Designing a nanobody against a SUKH-4 immunity protein

The site on this target, the SUKH-4 immunity protein of a Streptomyces sparsogenes toxin-antitoxin system, mixes greasy side chains with charged ones. A binder has to cover the first kind without stranding the second away from water. Every structure and binding effect here is computed by a model rather than measured.

Target: MSHSLLFDALWDSYRDQYGLTCVRDTSESEVLARLGVTDGAPLPRLTVQEAMARFGLEMPAVRLCVSGRWNFLLDVDPHGKTFDPRAMSRLSVGTEVVSAWYMLAGTVRVAYAYDGRVLATYRDFMCKPAEGTDPGRLNRALDSVGFFSEEFEESDDWDPAEMALAAIEREFAMALAPEVVNGPLATVSLPETYPGD

Starting nanobody: QVQLVESGGGLVQAGGSLRLSCAASGRDFSDLDFGWFRQAPGKERESVAAINPDGGRTHYADSVKGRFTISRDNSKNTVYLQMNSLKPEDTAVYYCAAVEFDEDNDFLIDLYWGQGTQVTVSS

Numbering runs sequentially along each chain, without an antibody scheme. Residues belong to the binder unless marked as the target's. Each candidate is compared with the parent, the best design so far.

What do D106Y and L108R do in CDR3, where D106 forms a salt bridge with target R123 and L108 grazes target D84? Prediction: The pair is harmless, and the parent stays. Y106 finds no steady partner and R108 only brushes target F83, so the salt bridge appears dispensable.

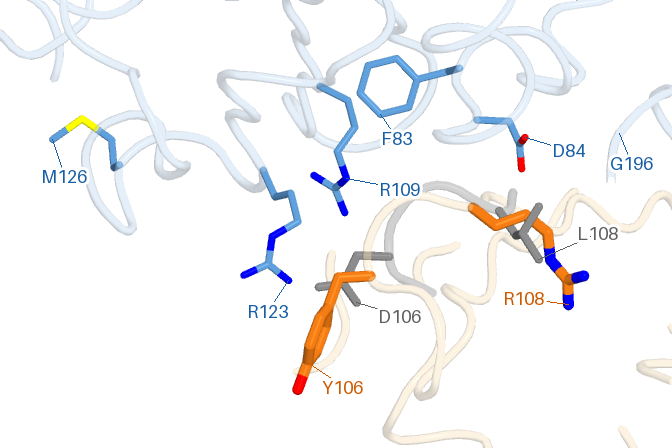
D106Y and L108R near target F83, D84 and R123, with old side chains gray, new ones orange and target residues blue. Each close-up shows one of several predicted models, with close polar atoms joined by dashes; the description keeps to bonds found in a majority of the models.

How do R57K, N105V and F107G fare? CDR2's R57 pairs with target D124 and lies against W158; in CDR3, N105 skims target P85 and F107 covers target F83, P85, V118 and T121. Prediction: The candidate comes out level and is not kept. K57 rests on target F125, V105 has no lasting contact, and G107 gives up most of the ring's packing, which may contribute little.

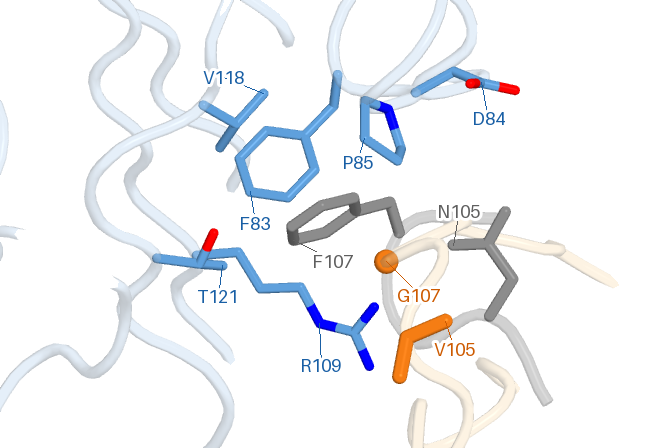
F107G and N105V near target F83, P85, V118 and T121.

What follows from F34M in CDR1 and A50P in CDR2? F34 grazes target A105, and A50 sits against target L104 and A105. Prediction: The substitutions are harmful, and the model cannot place the binder confidently. Proline may distort the backbone beside this target loop.

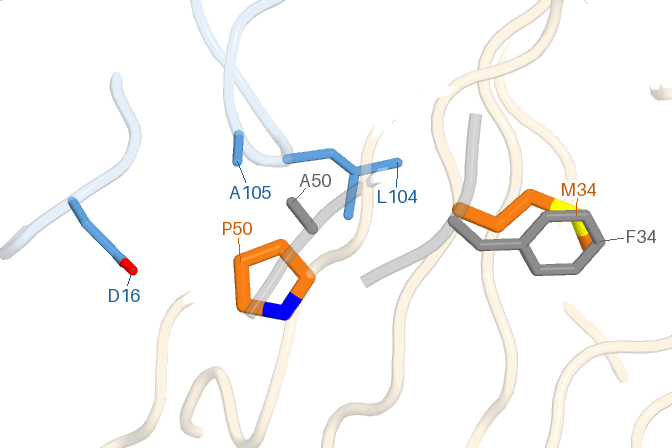
A50P and F34M near target L104 and A105.

What if F34M comes with R57H and L108F, again changing the light contacts at 34 and 108 and the bridge to target D124? Prediction: Binding is about unchanged, so the parent stands. M34 brushes target L104, H57 meets target F125, and F108 covers target D84 and P85 as F107 leaves target F83. Tolerance of methionine here points to proline as the earlier problem.

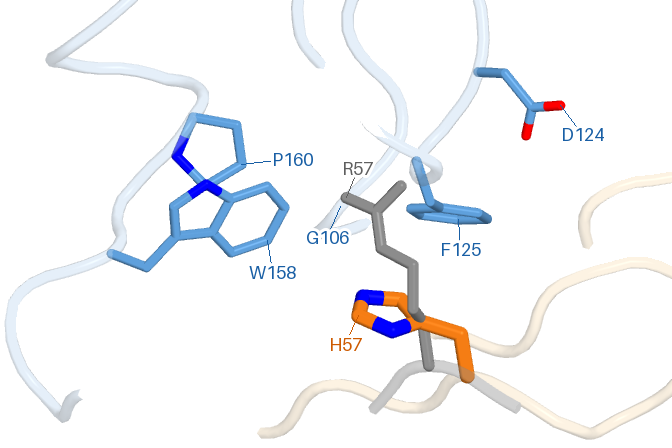
R57H near target D124, F125 and W158.

How does R57K, at that same bridge, combine with F101V, which replaces a CDR3 ring lying on target R109? Prediction: This is a better predicted binder and becomes the parent. K57 packs against target F125 and pairs with target E153, while V101 has no steady contact. The new salt bridge may help, but R57K brought no gain in its earlier combination, so neither substitution can claim the credit.

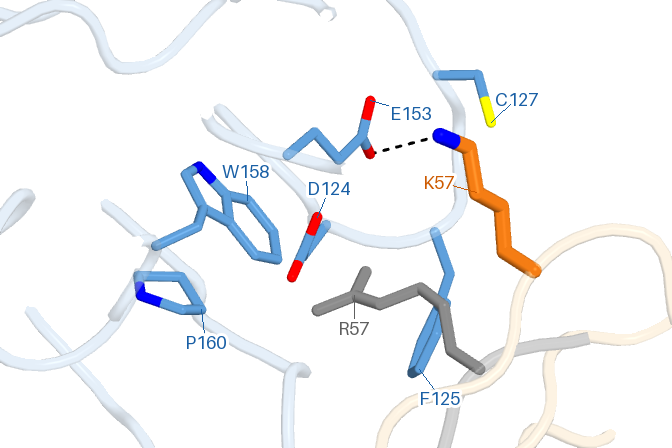
R57K near target D124, F125 and E153.

What happens with A50V and A97G, where A50 rests on target A105 and CDR3's A97 skims target L104? Prediction: The candidate falls far behind, with no reliable placement. Valine may crowd the target loop, or glycine may loosen the base of CDR3.

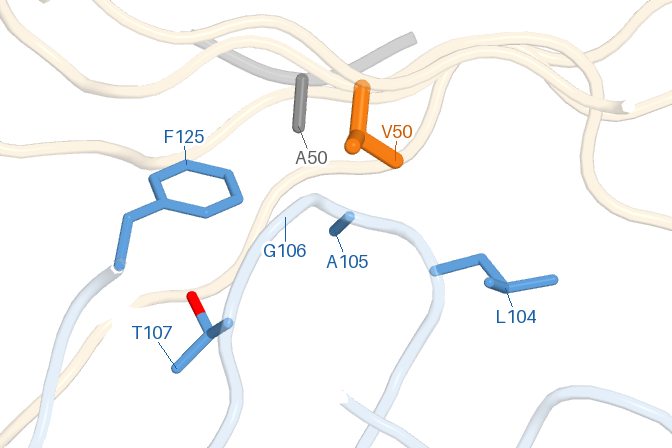
A50V near target L104 and A105.

And A50I, beside target A105, with L108Y, where leucine now lies on target D84 and P85? Prediction: The pair destabilizes the complex. I50 reaches target L104 as well, and Y108 keeps the old contacts while adding a backbone hydrogen bond to target R109. These gains do not explain the decline, although every replacement of A50 has accompanied a setback.

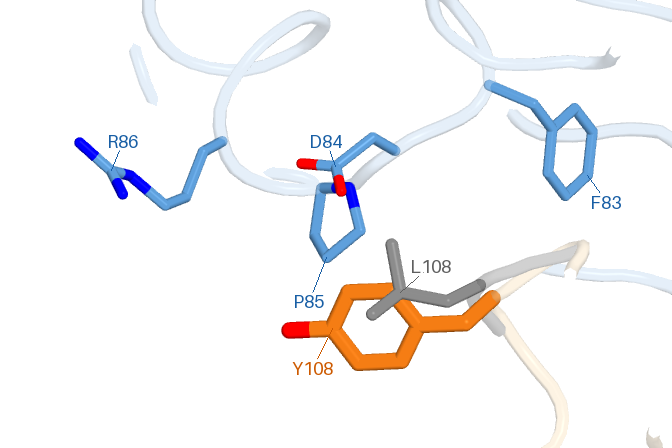
L108Y near target D84 and P85.

What do E100L, F107G and L108S do to CDR3? E100 has no steady partner, F107 spreads across the target patch around F83 and M88, and L108 covers target D84 and P85. Prediction: The trio is helpful and is carried forward. L100 makes a backbone hydrogen bond to target R109, while G107 and S108 touch only lightly. CDR1's D33 gains packing on target L104 and a hydrogen bond to target T107. A slimmer loop may let the binder settle differently.

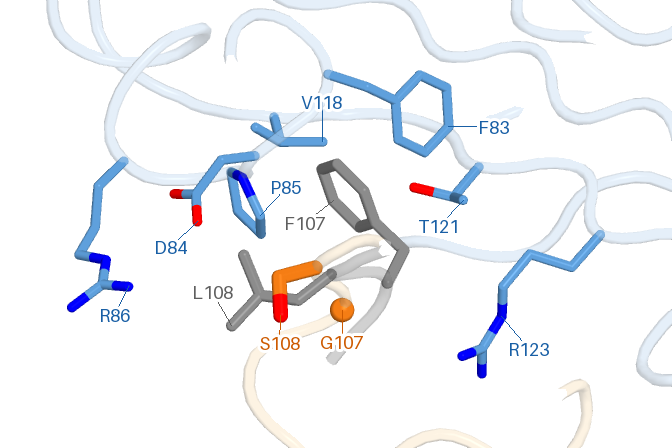
F107G and L108S near target F83, D84 and P85.

How do A98L and I109N fare in CDR3, where A98 grazes target L104 and I109 nestles among target G80, F83, W101 and R109? Prediction: They are very harmful, leaving the binder's position uncertain. A polar amide probably suits this aromatic pocket poorly, and leucine may crowd the loop's base.

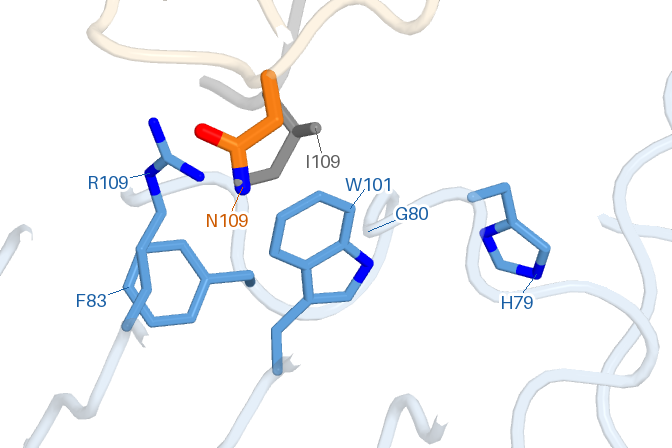
I109N near target F83, W101 and R109.

What about I109S in that pocket, together with F34E and T58G? F34 brushes target L104, and CDR2's T58 has no steady contact. Prediction: This is a much poorer predicted binder. S109 merely skims target H79 and D84, and D33 stops packing on target L104; contacts at 34 and 58 are unchanged. The vacated pocket is a likely cause, though a charge at 34 could also disturb the fold.

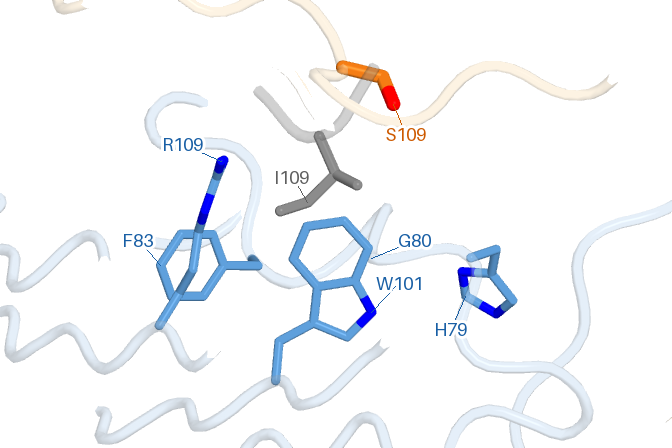
I109S near target H79, F83 and W101.

What comes of K57V, V99M and D102Y? K57 now only grazes target A105 and W158; in CDR3, V99 lies on target W101 and L104, and D102 brushes target M126. Prediction: They are harmless but not adopted. M99 holds target W101 and exchanges L104 for T107, V57 and Y102 make slight contact, and L100's hydrogen bond disappears. Either hydrophobic residue seems adequate at 99.

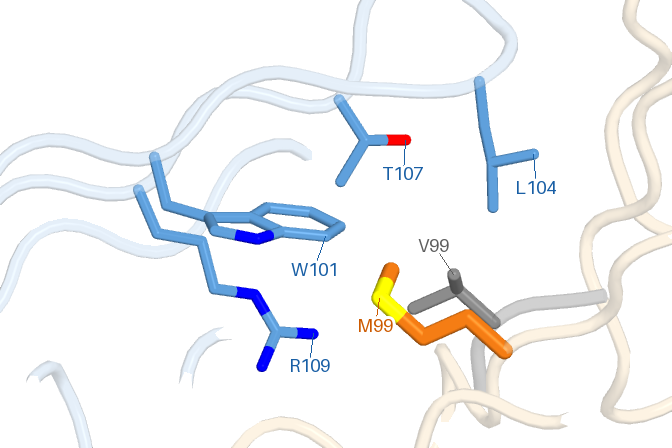
V99M near target W101, L104 and T107.

What if A98L, next to target L104, is paired with L100I, where the backbone bonds to target R109? Prediction: The complex is strongly destabilized. L98 gains no packing, I100 loses the hydrogen bond, and D106 approaches the like charge of target D84. Since that bond was just lost harmlessly, suspicion falls on A98L, now part of two large declines.

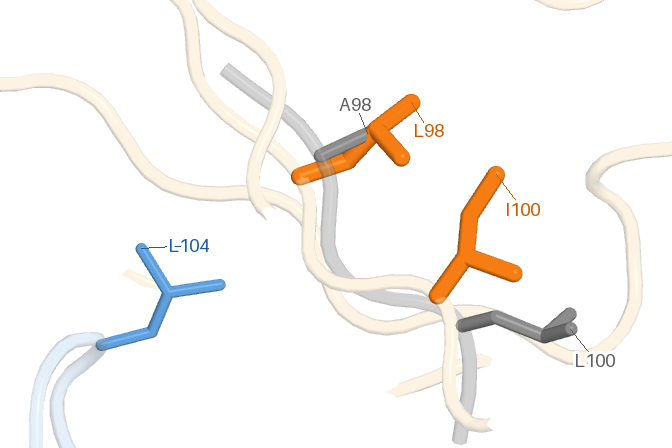
L100I and A98L near target L104.

How do G35R and I109L compare, given that CDR1's G35 skims target L104 and I109 fills the aromatic pocket? Prediction: The candidate comes out behind. R35 packs against target M103 and hydrogen-bonds to target T107, but D33, F37 and V99 lose their packing on target L104. L109 keeps target W101 and R109 while releasing G80 and F83. Arginine's bulk, leucine's shape or both may spoil the fit.

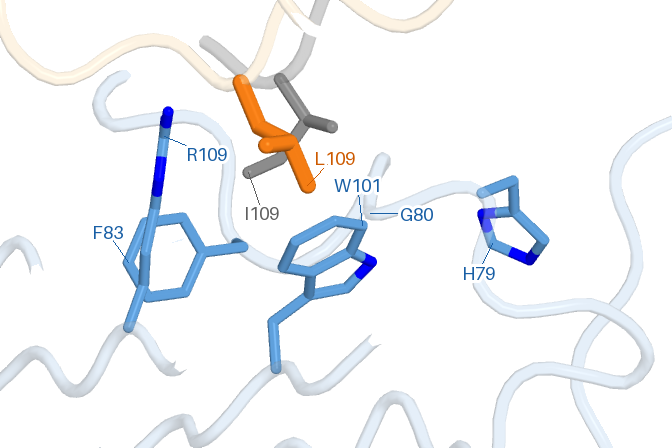
I109L near target G80, F83, W101 and R109.

What do F34Y and G107K do, when F34 brushes target L104 and G107 brushes target F83 and P85? Prediction: The result is a poorer predicted binder. Y34 makes the same light contact, and K107 reaches target T121. Lysine's charge may be unwelcome near target R123, but the contacts leave the cause open.

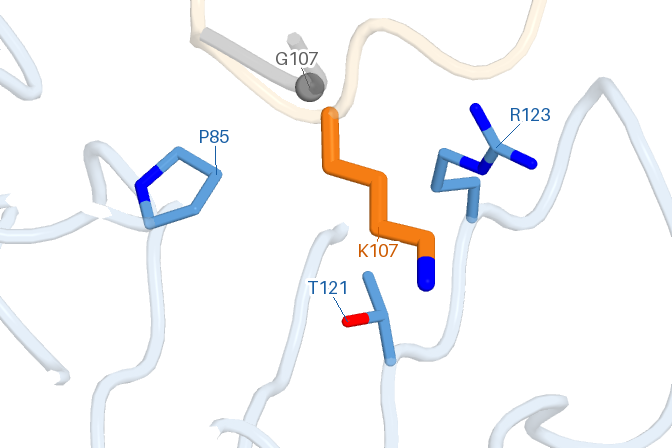
G107K near target P85, T121 and R123.

And F34W and G107R at those same positions, with E103A, where CDR3's glutamate grazes target R123? Prediction: These are harmful. W34 still just skims target L104, A103 and R107 brush target R123, and S108 gains a backbone hydrogen bond to target R109. Removing an acid and adding a base near that arginine may be unfavorable, though the larger ring at 34 could matter too.

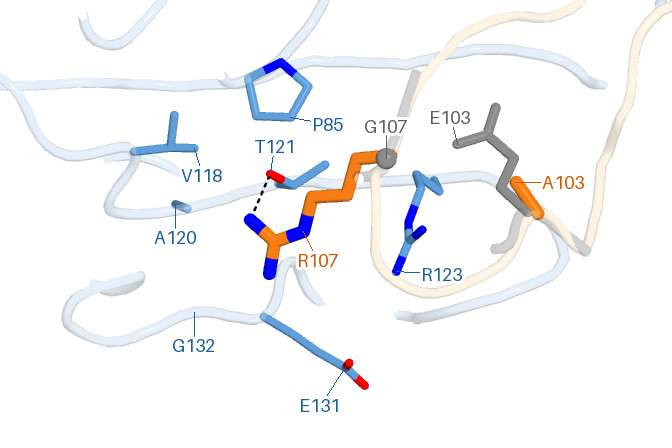
G107R and E103A near target P85, T121 and R123.

What happens with D33I and N52H? D33 lies on target L104 and hydrogen-bonds to target T107, while CDR2's N52 grazes target A105. Prediction: The pair stabilizes the complex and is kept. I33 packs against both L104 and T107 of the target, and H52 lightly touches target A105, G106 and F125. Covering a greasy loop with isoleucine plausibly costs less than shielding a charge from water, though H52 may contribute.

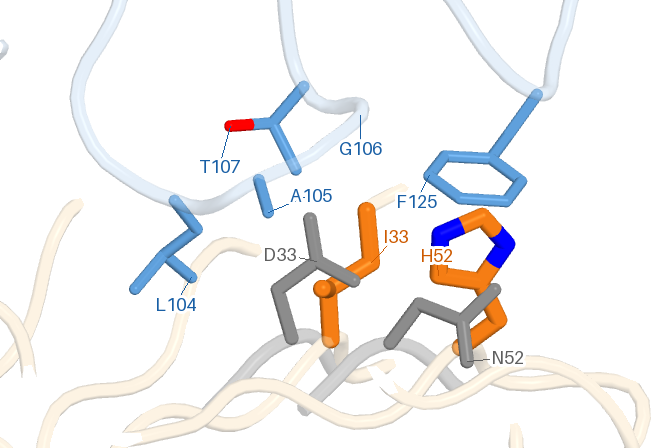
D33I and N52H near target L104, A105, T107 and F125.

This candidate is the best overall, carrying D33I, N52H, R57K, E100L, F101V, F107G and L108S. It is a far better predicted binder than the start, with moderate confidence in the modelled interface.

Final nanobody: QVQLVESGGGLVQAGGSLRLSCAASGRDFSDLIFGWFRQAPGKERESVAAIHPDGGKTHYADSVKGRFTISRDNSKNTVYLQMNSLKPEDTAVYYCAAVLVDEDNDGSIDLYWGQGTQVTVSS

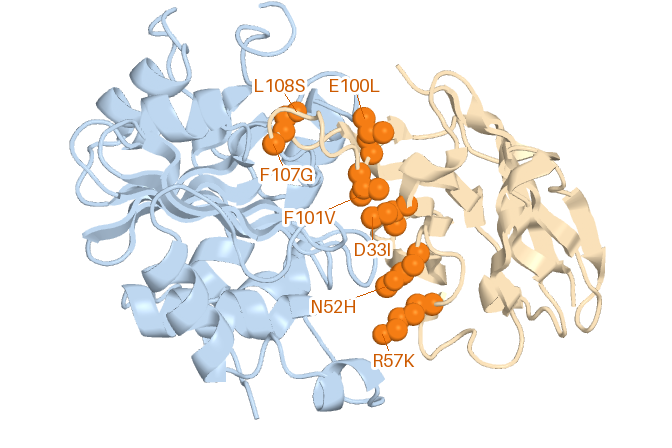
The final complex, with target pale blue, binder pale orange and substituted side chains as orange spheres.

The predictions favor hydrophobic cover over the target's W101 and its M103 to T107 loop, supplied by I33, V99, L111 and framework residues F37 and W113. They favor isoleucine at 109, among target F83, W101 and R109. At the edges, P53 and V101 rest on target F125, while framework R45 and S47 make polar contacts with target D77, Q17 and D16. Position 57 is tolerant, and 107 and 108 can be small. Although no substitution was tested alone, the predictions argue against enlarging G35, A50 or A98, making 109 polar, or placing a positive charge at 107.